Mutating a minibinder against a PemK/MazF family toxin

A phenylalanine, flanked by a leucine and a threonine, marks a beta strand in this target, a PemK/MazF family toxin from a type II toxin-antitoxin system of Pseudomonadota. Every structure and outcome here comes from computation, and none from experiment.

Target sequence: MICDRFDVVAVPFPVGAVTPTGRRPALALTTRTLNLAQGHTVFAMITSAETAGWATDITVADLGAAGLPAPSVVRLKLFTLDNAVPLGRLGTLAKKDAKAVRRALREALGEDD

Starting binder, 82 residues: GFEDVDEYETENMKLVVDREEGIVFLFVYNVEVNGNKIDIFFIFSLKKFKELFGDKTLEEIEEIGEEMAKELIELLQELLKQ

The predicted pose of the binder on its target:
């Protein structure tokens, strides 16, 4: 499937050497136009707020818009996924959550302006 | 090559080939960005991975993975300027 920027989707996630046994929500970071042109989409991992331990985790404030059933954070664990692999769309980040993620990415990856 | 392994790991890279699900995970660790170290990984269909890396050694895959991680960071940095 081709994701739009800040869609929340279910993806397979590796849990060890044997098989990926988990399916996790993930956040699309790249625009639909780029995703289509490249054949893959860039994501950040979404995980439970109960296991939050990274200083850069971003709490998802509007879980309903994101399609997330429980308290969750966006973790800056970045990955690409071939467009054939995503398992389904759960929702899309609300504007305030998308803005928080953009700020955190800029702080972690970008210039200090 | 990757056809000979289900898992391969170095200090800075891990490759996991899930042949039952038809998915390949390529982890690139310790990527330095803006004074931070981050981990980046790539998830491919097995079909796509064979198209891209089928004739590469595991050492070549690690090298290409590091280049891909740098390119991804540059792409995200450009996107954030918009």
């Amino acid at each position: 499937m081709i994701c739009d920027r800040f869609d929340v989707v279910a993806v397979p996630f590796p849990v060890g050497a044997v098989t990926p046994t988990g399916r996790r929500p993930a956040l699309a970071l790249t625009t639909r136009t780029l995703n289509l042109a490249q054949g893959h989409t860039v994501f950040a991992m979404i995980t439970s707020a109960e296991t939050a331990g990274w200083a850069t985790d971003i709490t998802v404030a509007d879980l309903g818009a994101a399609g997330l059933p429980a308290p969750s954070v966006v973790r800056l664990k970045l990955f690409t996924l071939d467009n054939a692999v995503p398992l389904g769309r759960l929702g899309t980040l609300a504007k305030k959550d998308a803005k928080a993620v953009r700020r955190a990415l800029r702080e972690a990856l970008g210039e200090d302006d | 090559g990757f056809e000979d392994v289900d898992e391969y790991e170095t200090e800075n890279m891990k490759l996991v080939v899930d042949r039952e699900e038809g998915i390949v995970f390529l982890f690139v660790y310790n990527v330095e960005v803006n004074g931070n170290k981050i981990d980046i990984f790539f998830i491919f269909s097995l079909k796509k991975f064979k198209e891209l890396f089928g004739d590469k050694t595991l050492e070549e895959i690690e090298e290409i993975g590091e280049e891909m991680a740098k390119e991804l960071i540059e792409l995200l940095q450009e996107l954030l300027k918009q």

The starting design cannot be placed reliably on the target. Each trial is compared with the parent, the best design up to that point.

Trial 1. What do F41L and F42H do in the binder's sixth strand?

Prediction: A large gain. The binder now settles against the target, with L41 making backbone hydrogen bonds to target L78 and T80 and touching F13, P14 and F79. Binder H42 hydrogen-bonds to target T80. The mutations appear to support strand-to-strand pairing, and both pass into the new parent.

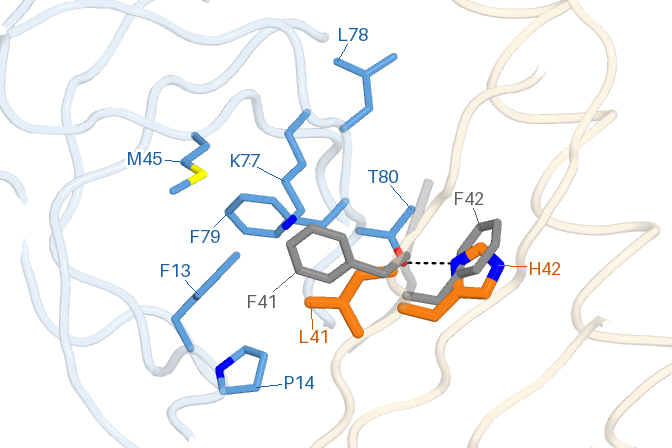
F41L and F42H near target F13, F79 and T80, with old side chains gray, new ones orange and target residues blue. Only one of the repeated predictions is pictured each time, with dashes for its possible hydrogen bonds; some don't hold up in repeat predictions, and the text doesn't count them.

Trial 2. What follows from F25Y, in the third strand, with L41F?

Prediction: Predicted affinity decreases sharply. Binder F25 rests against target F13, P14 and T21, whereas tyrosine only grazes the first two. Binder residue 41 also trades target F13 and P14 for K77. The added hydroxyl may suit this nonpolar patch poorly. The parent stays.

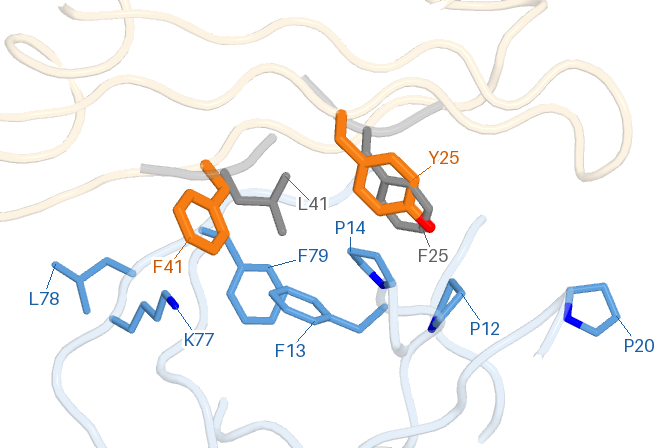
L41F and F25Y near target F13, P14 and F79.

Trial 3. How does I43V, in the sixth strand, fare with L72M, in the second helix?

Prediction: A loss. Valine keeps the backbone bonds to target T80 and D82 but no longer reaches F79, while methionine adds target L78. Binder contacts with target T21 and V85 also vanish, perhaps outweighing that addition. Neither mutation is kept.

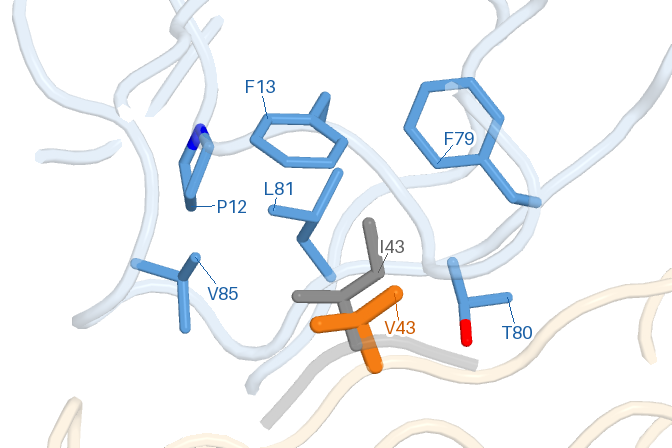
I43V beside target F79, T80 and L81.

Trial 4. What happens with L76S and L80F in the second helix?

Prediction: The design is predicted to bind much worse and is dropped. In the parent, L76 meets target V42 and L109, and L80 meets target L105 and R106. The variant has no dependable placement. Serine may be too small and polar, or phenylalanine too bulky.

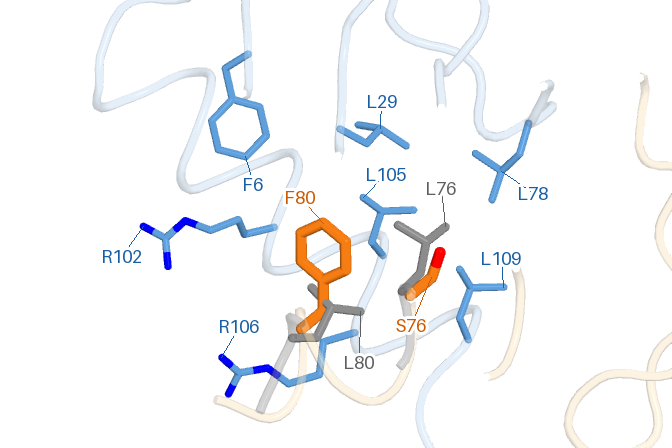
L76S and L80F near target L105, R106 and L109.

Trial 5. What about V16L, in the second strand, with F25M?

Prediction: A large loss, so the parent stands. Binder residue 16 loses its faint touch on target P20, and methionine gives up the ring's contacts with target F13, P14 and T21. A flexible chain may be a poor substitute for a flat ring here.

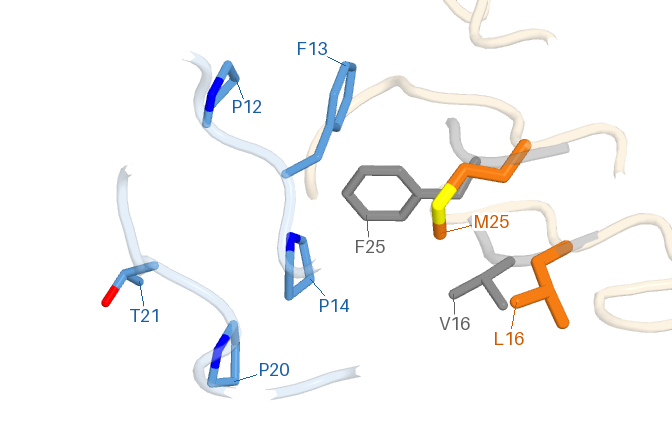
V16L and F25M near target F13, P14 and P20.

Trial 6. How do D18Y, in the second strand, and L41I compare with the parent?

Prediction: The predicted effect is negative, and both are discarded. Tyrosine still touches target P20 but lacks the aspartate's hydrogen bond to T21. Isoleucine preserves the strand pairing but loses target F13 and P14, possibly because it branches closer to the backbone.

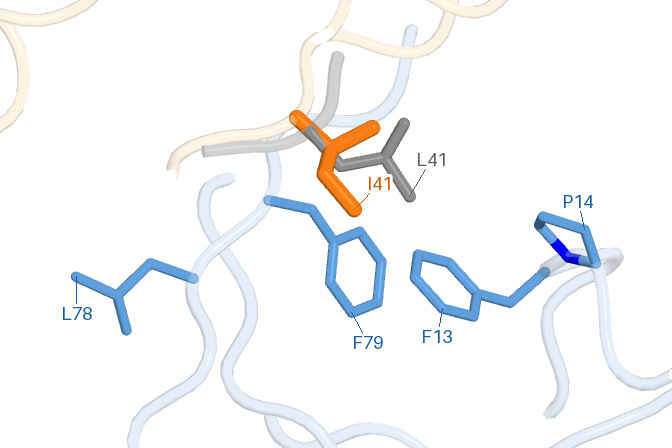
L41I beside target F13, P14 and F79.

Trial 7. What comes of combining E21K, L41F, K48N and L72M?

Prediction: Predicted affinity increases, and all four carry forward. In the binder's first helix, N48 adds a hydrogen bond to target D82, which lysine only touched. Binder M72 extends to target L78 and F79, F41 exchanges target F13 for K77, and loop residue 21 stays against target T21. L41F and L72M each appeared in a losing variant, so their value may depend on the accompanying mutations.

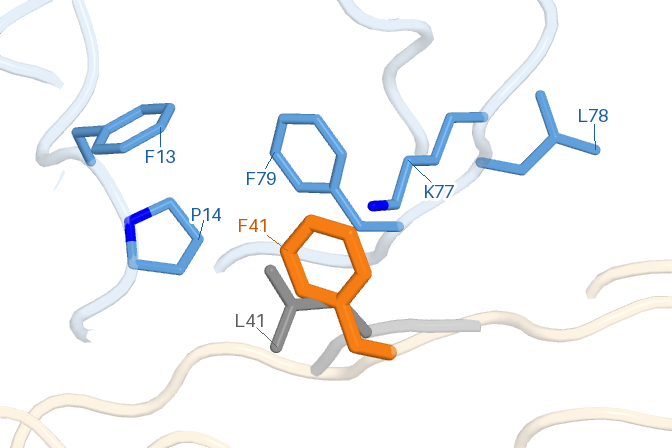
L41F beside target P14, K77 and F79.

Trial 8. What do the neighbouring mutations H42F and I43V do?

Prediction: A large loss, leaving the parent in place. Phenylalanine touches target T80 but cannot reproduce histidine's hydrogen bond, and valine lets go of target F79. Binder I40 and M72 also lose target L78, suggesting a looser fit along the strand.

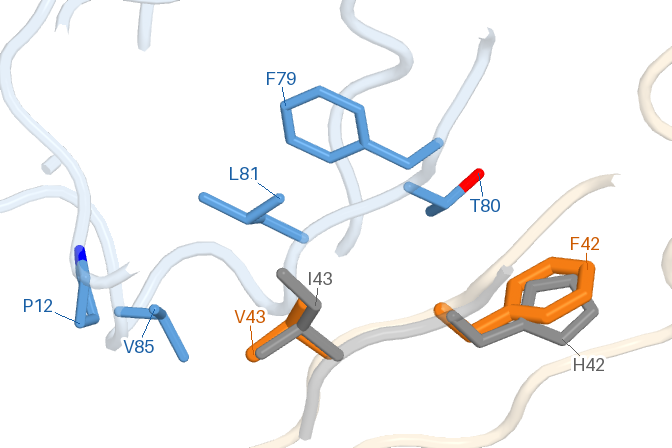
H42F and I43V near target F79, T80 and L81.

Trial 9. What do I40V and I43V do in the same strand?

Prediction: This design is predicted to bind better and becomes the parent. Binder V40 retains target L78, while V43 swaps target F79 for F13 and keeps L81 and its backbone bonds. The contacts do not clearly explain the gain, but valine at 43 is evidently tolerated.

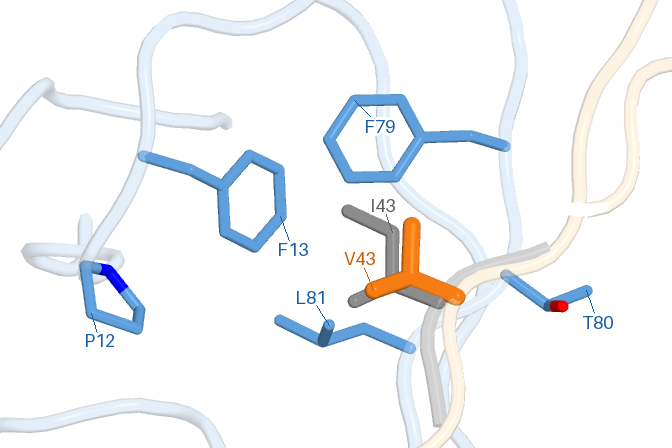
I43V beside target F13, F79 and L81.

Trial 10. How does the second helix respond to Q77W and L79Y?

Prediction: Predicted affinity decreases steeply, and neither is retained. Tryptophan spreads over target R106, L109 and G110 but forfeits glutamine's hydrogen bond to the L109 backbone. Residue 79 of the binder leaves target T30 and L34 for R5 and R102. The new contacts seem not to repay those lost.

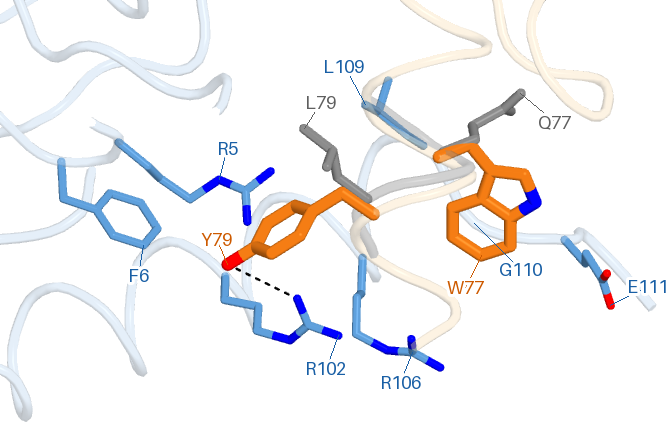
Q77W and L79Y near target R5, R102 and L109.

Trial 11. What results from E3P, H42F, V43I and M72L together?

Prediction: A large loss, with no convincing bound arrangement, so the parent remains. Binder E3 lies in a loop with no lasting target contact. The other three mutations restore starting residues where the parent engages target L78 through L81, making them the likelier causes.

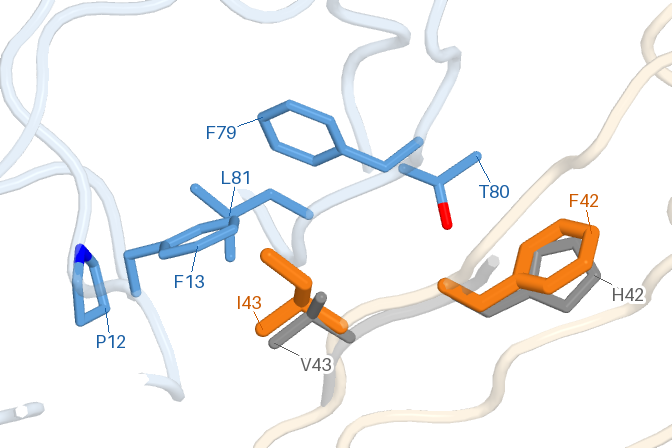
H42F and V43I near target F13, T80 and L81.

Trial 12. What if K21E accompanies H42F?

Prediction: The predicted effect is strongly negative, and the pair is dropped. Binder residue 21 loses only a glancing contact with target P20, while residue 42 exchanges its hydrogen bond to target T80 for simple contact. That bond is the more plausible cause, although the charge reversal may contribute.

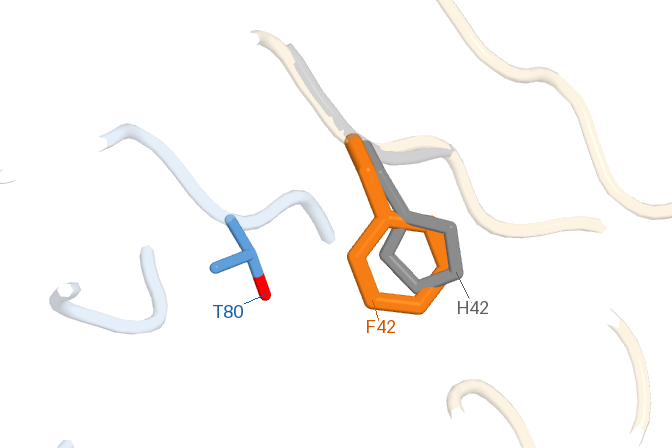
H42F beside target T80.

Trial 13. Where do E7H, in the first strand, and L76Q lead?

Prediction: To a large loss, and the parent is unchanged. Neither residue at binder position 7 holds onto the target. Glutamine at 76 hydrogen-bonds to the backbone of target L29 and still touches L29 and L109, but loses V42. As with serine earlier, a polar group probably fits this hydrophobic pocket badly.

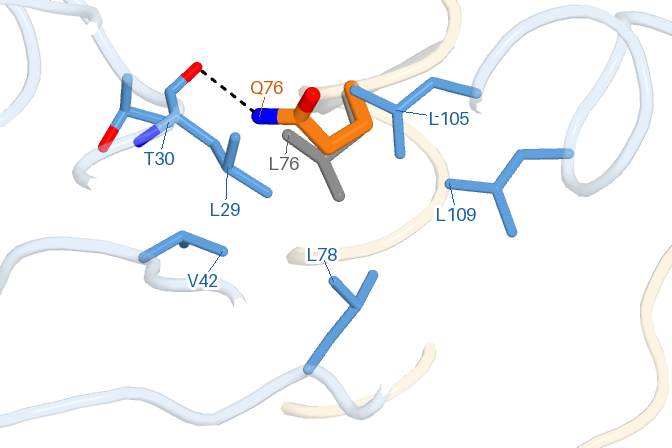
L76Q among target L29, V42 and L109.

Trial 14. What is the effect of F44E, in the sixth strand, with L80V?

Prediction: The variant is predicted to bind worse and is set aside. Binder F44 lies against target D82. Glutamate gains a hydrogen bond to target H40 but brings a negative charge near D82, where repulsion is likely. The shorter valine also loses target R102.

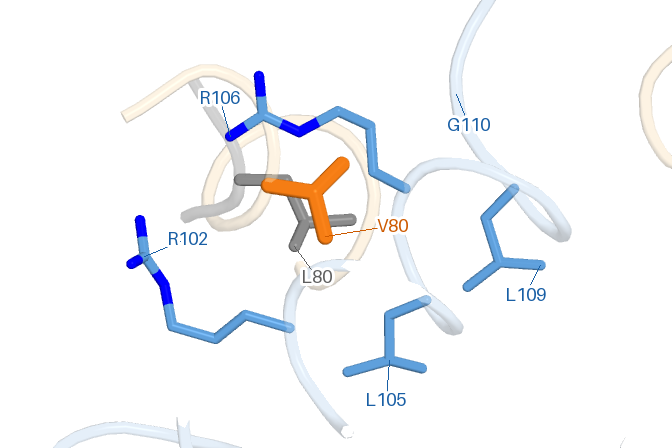
L80V near target R102, L105 and R106.

Trial 15. How do V43T and L80Q fare?

Prediction: Predicted affinity decreases, so neither carries forward. Threonine maintains the strand pairing but loses target F13. Glutamine loses target R102 and the backbone hydrogen bond to R106. Both mutations add polarity where a nonpolar surface may fit better.

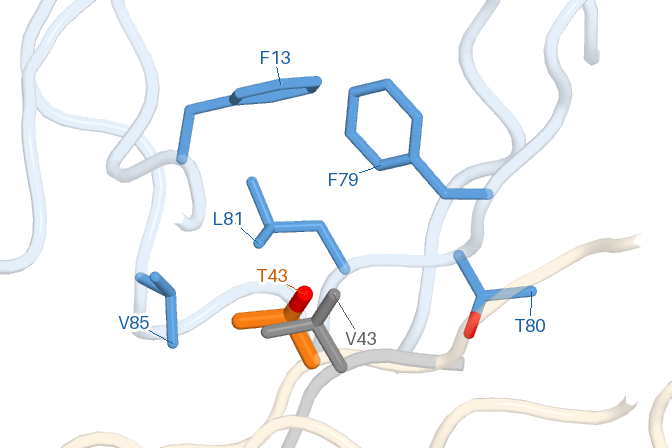
V43T beside target F13, T80 and L81.

Trial 16. What happens when H42L is paired with N48R?

Prediction: A large loss, and the parent holds. Leucine touches target T80 and arginine touches target D82, but each gives up its predecessor's hydrogen bond. Binder V40 also loses target L78, and M72 loses target F79. Removing the histidine again looks costly.

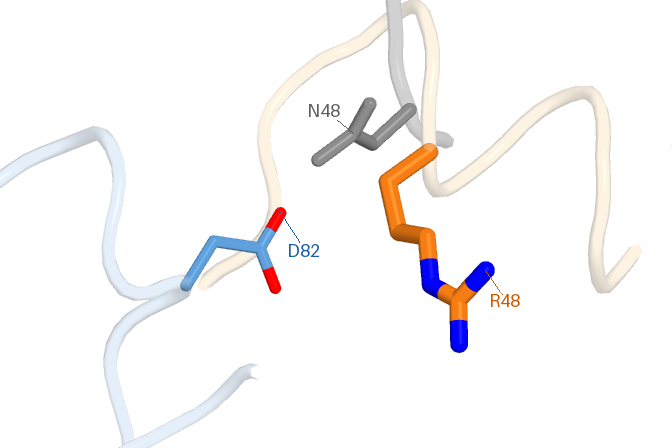
N48R beside target D82.

Trial 17. What happens when F44W is paired with N48R?

Prediction: A gain, and both are kept. Tryptophan lies against target D82, as phenylalanine did, and arginine replaces asparagine's hydrogen bond with a salt bridge to that aspartate. Binder S45 loses a backbone bond to target D82, while binder L79 gains target R5. The charge pairing plausibly helps, though neither mutation is tested alone.

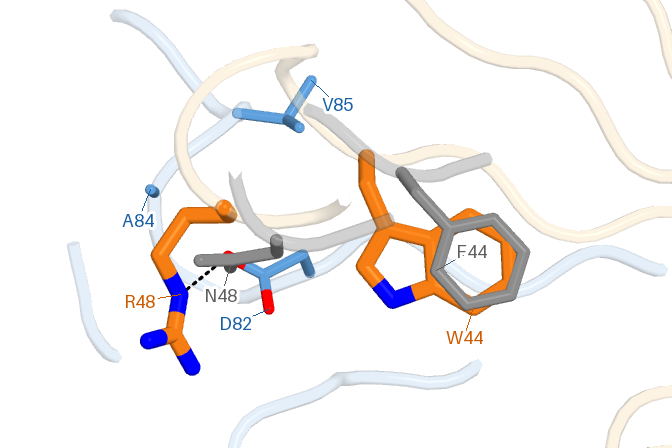
F44W and N48R near target D82, A84 and V85.

The best design overall comes from trial 17 and shows a large predicted gain over the start. It carries E21K, I40V, F42H, I43V, F44W, K48R and L72M.

Final sequence: GFEDVDEYETENMKLVVDREKGIVFLFVYNVEVNGNKIDVFHVWSLKRFKELFGDKTLEEIEEIGEEMAKEMIELLQELLKQ

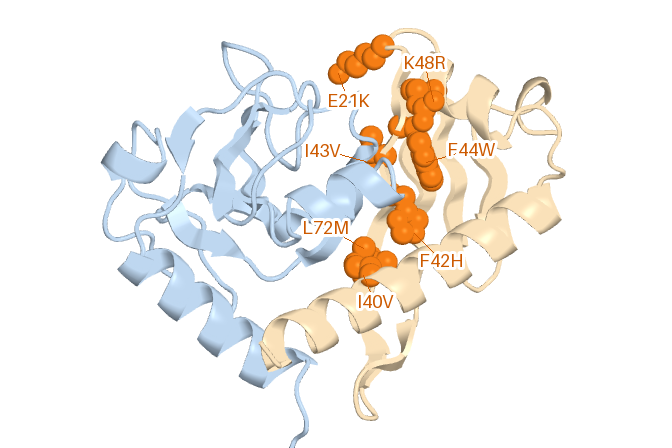
The final complex, with the target pale blue, the binder pale orange and side chains that differ from the start as orange spheres.

The predictions favor a binder strand that pairs, through positions 41 and 43, with the backbone of target L78, T80 and D82. Valine serves at binder positions 40 and 43, and phenylalanine or leucine at 41, depending on context. Histidine at 42 hydrogen-bonds to target T80, and every variant replacing it shows a large predicted loss, though always alongside other mutations. Around target D82, the favored combination is tryptophan at 44 with arginine at 48.

Beyond that strand, the predictions favor binder F25 against target F13, and a helix presenting nonpolar M72, L75, L76, L79 and L80, with Q77 bonding to the backbone of target L109. They argue against nonpolar replacements at binder position 42, polar ones at 43, 76 and 80, a negative charge at 44, and bulky rings at 77 and 79 together.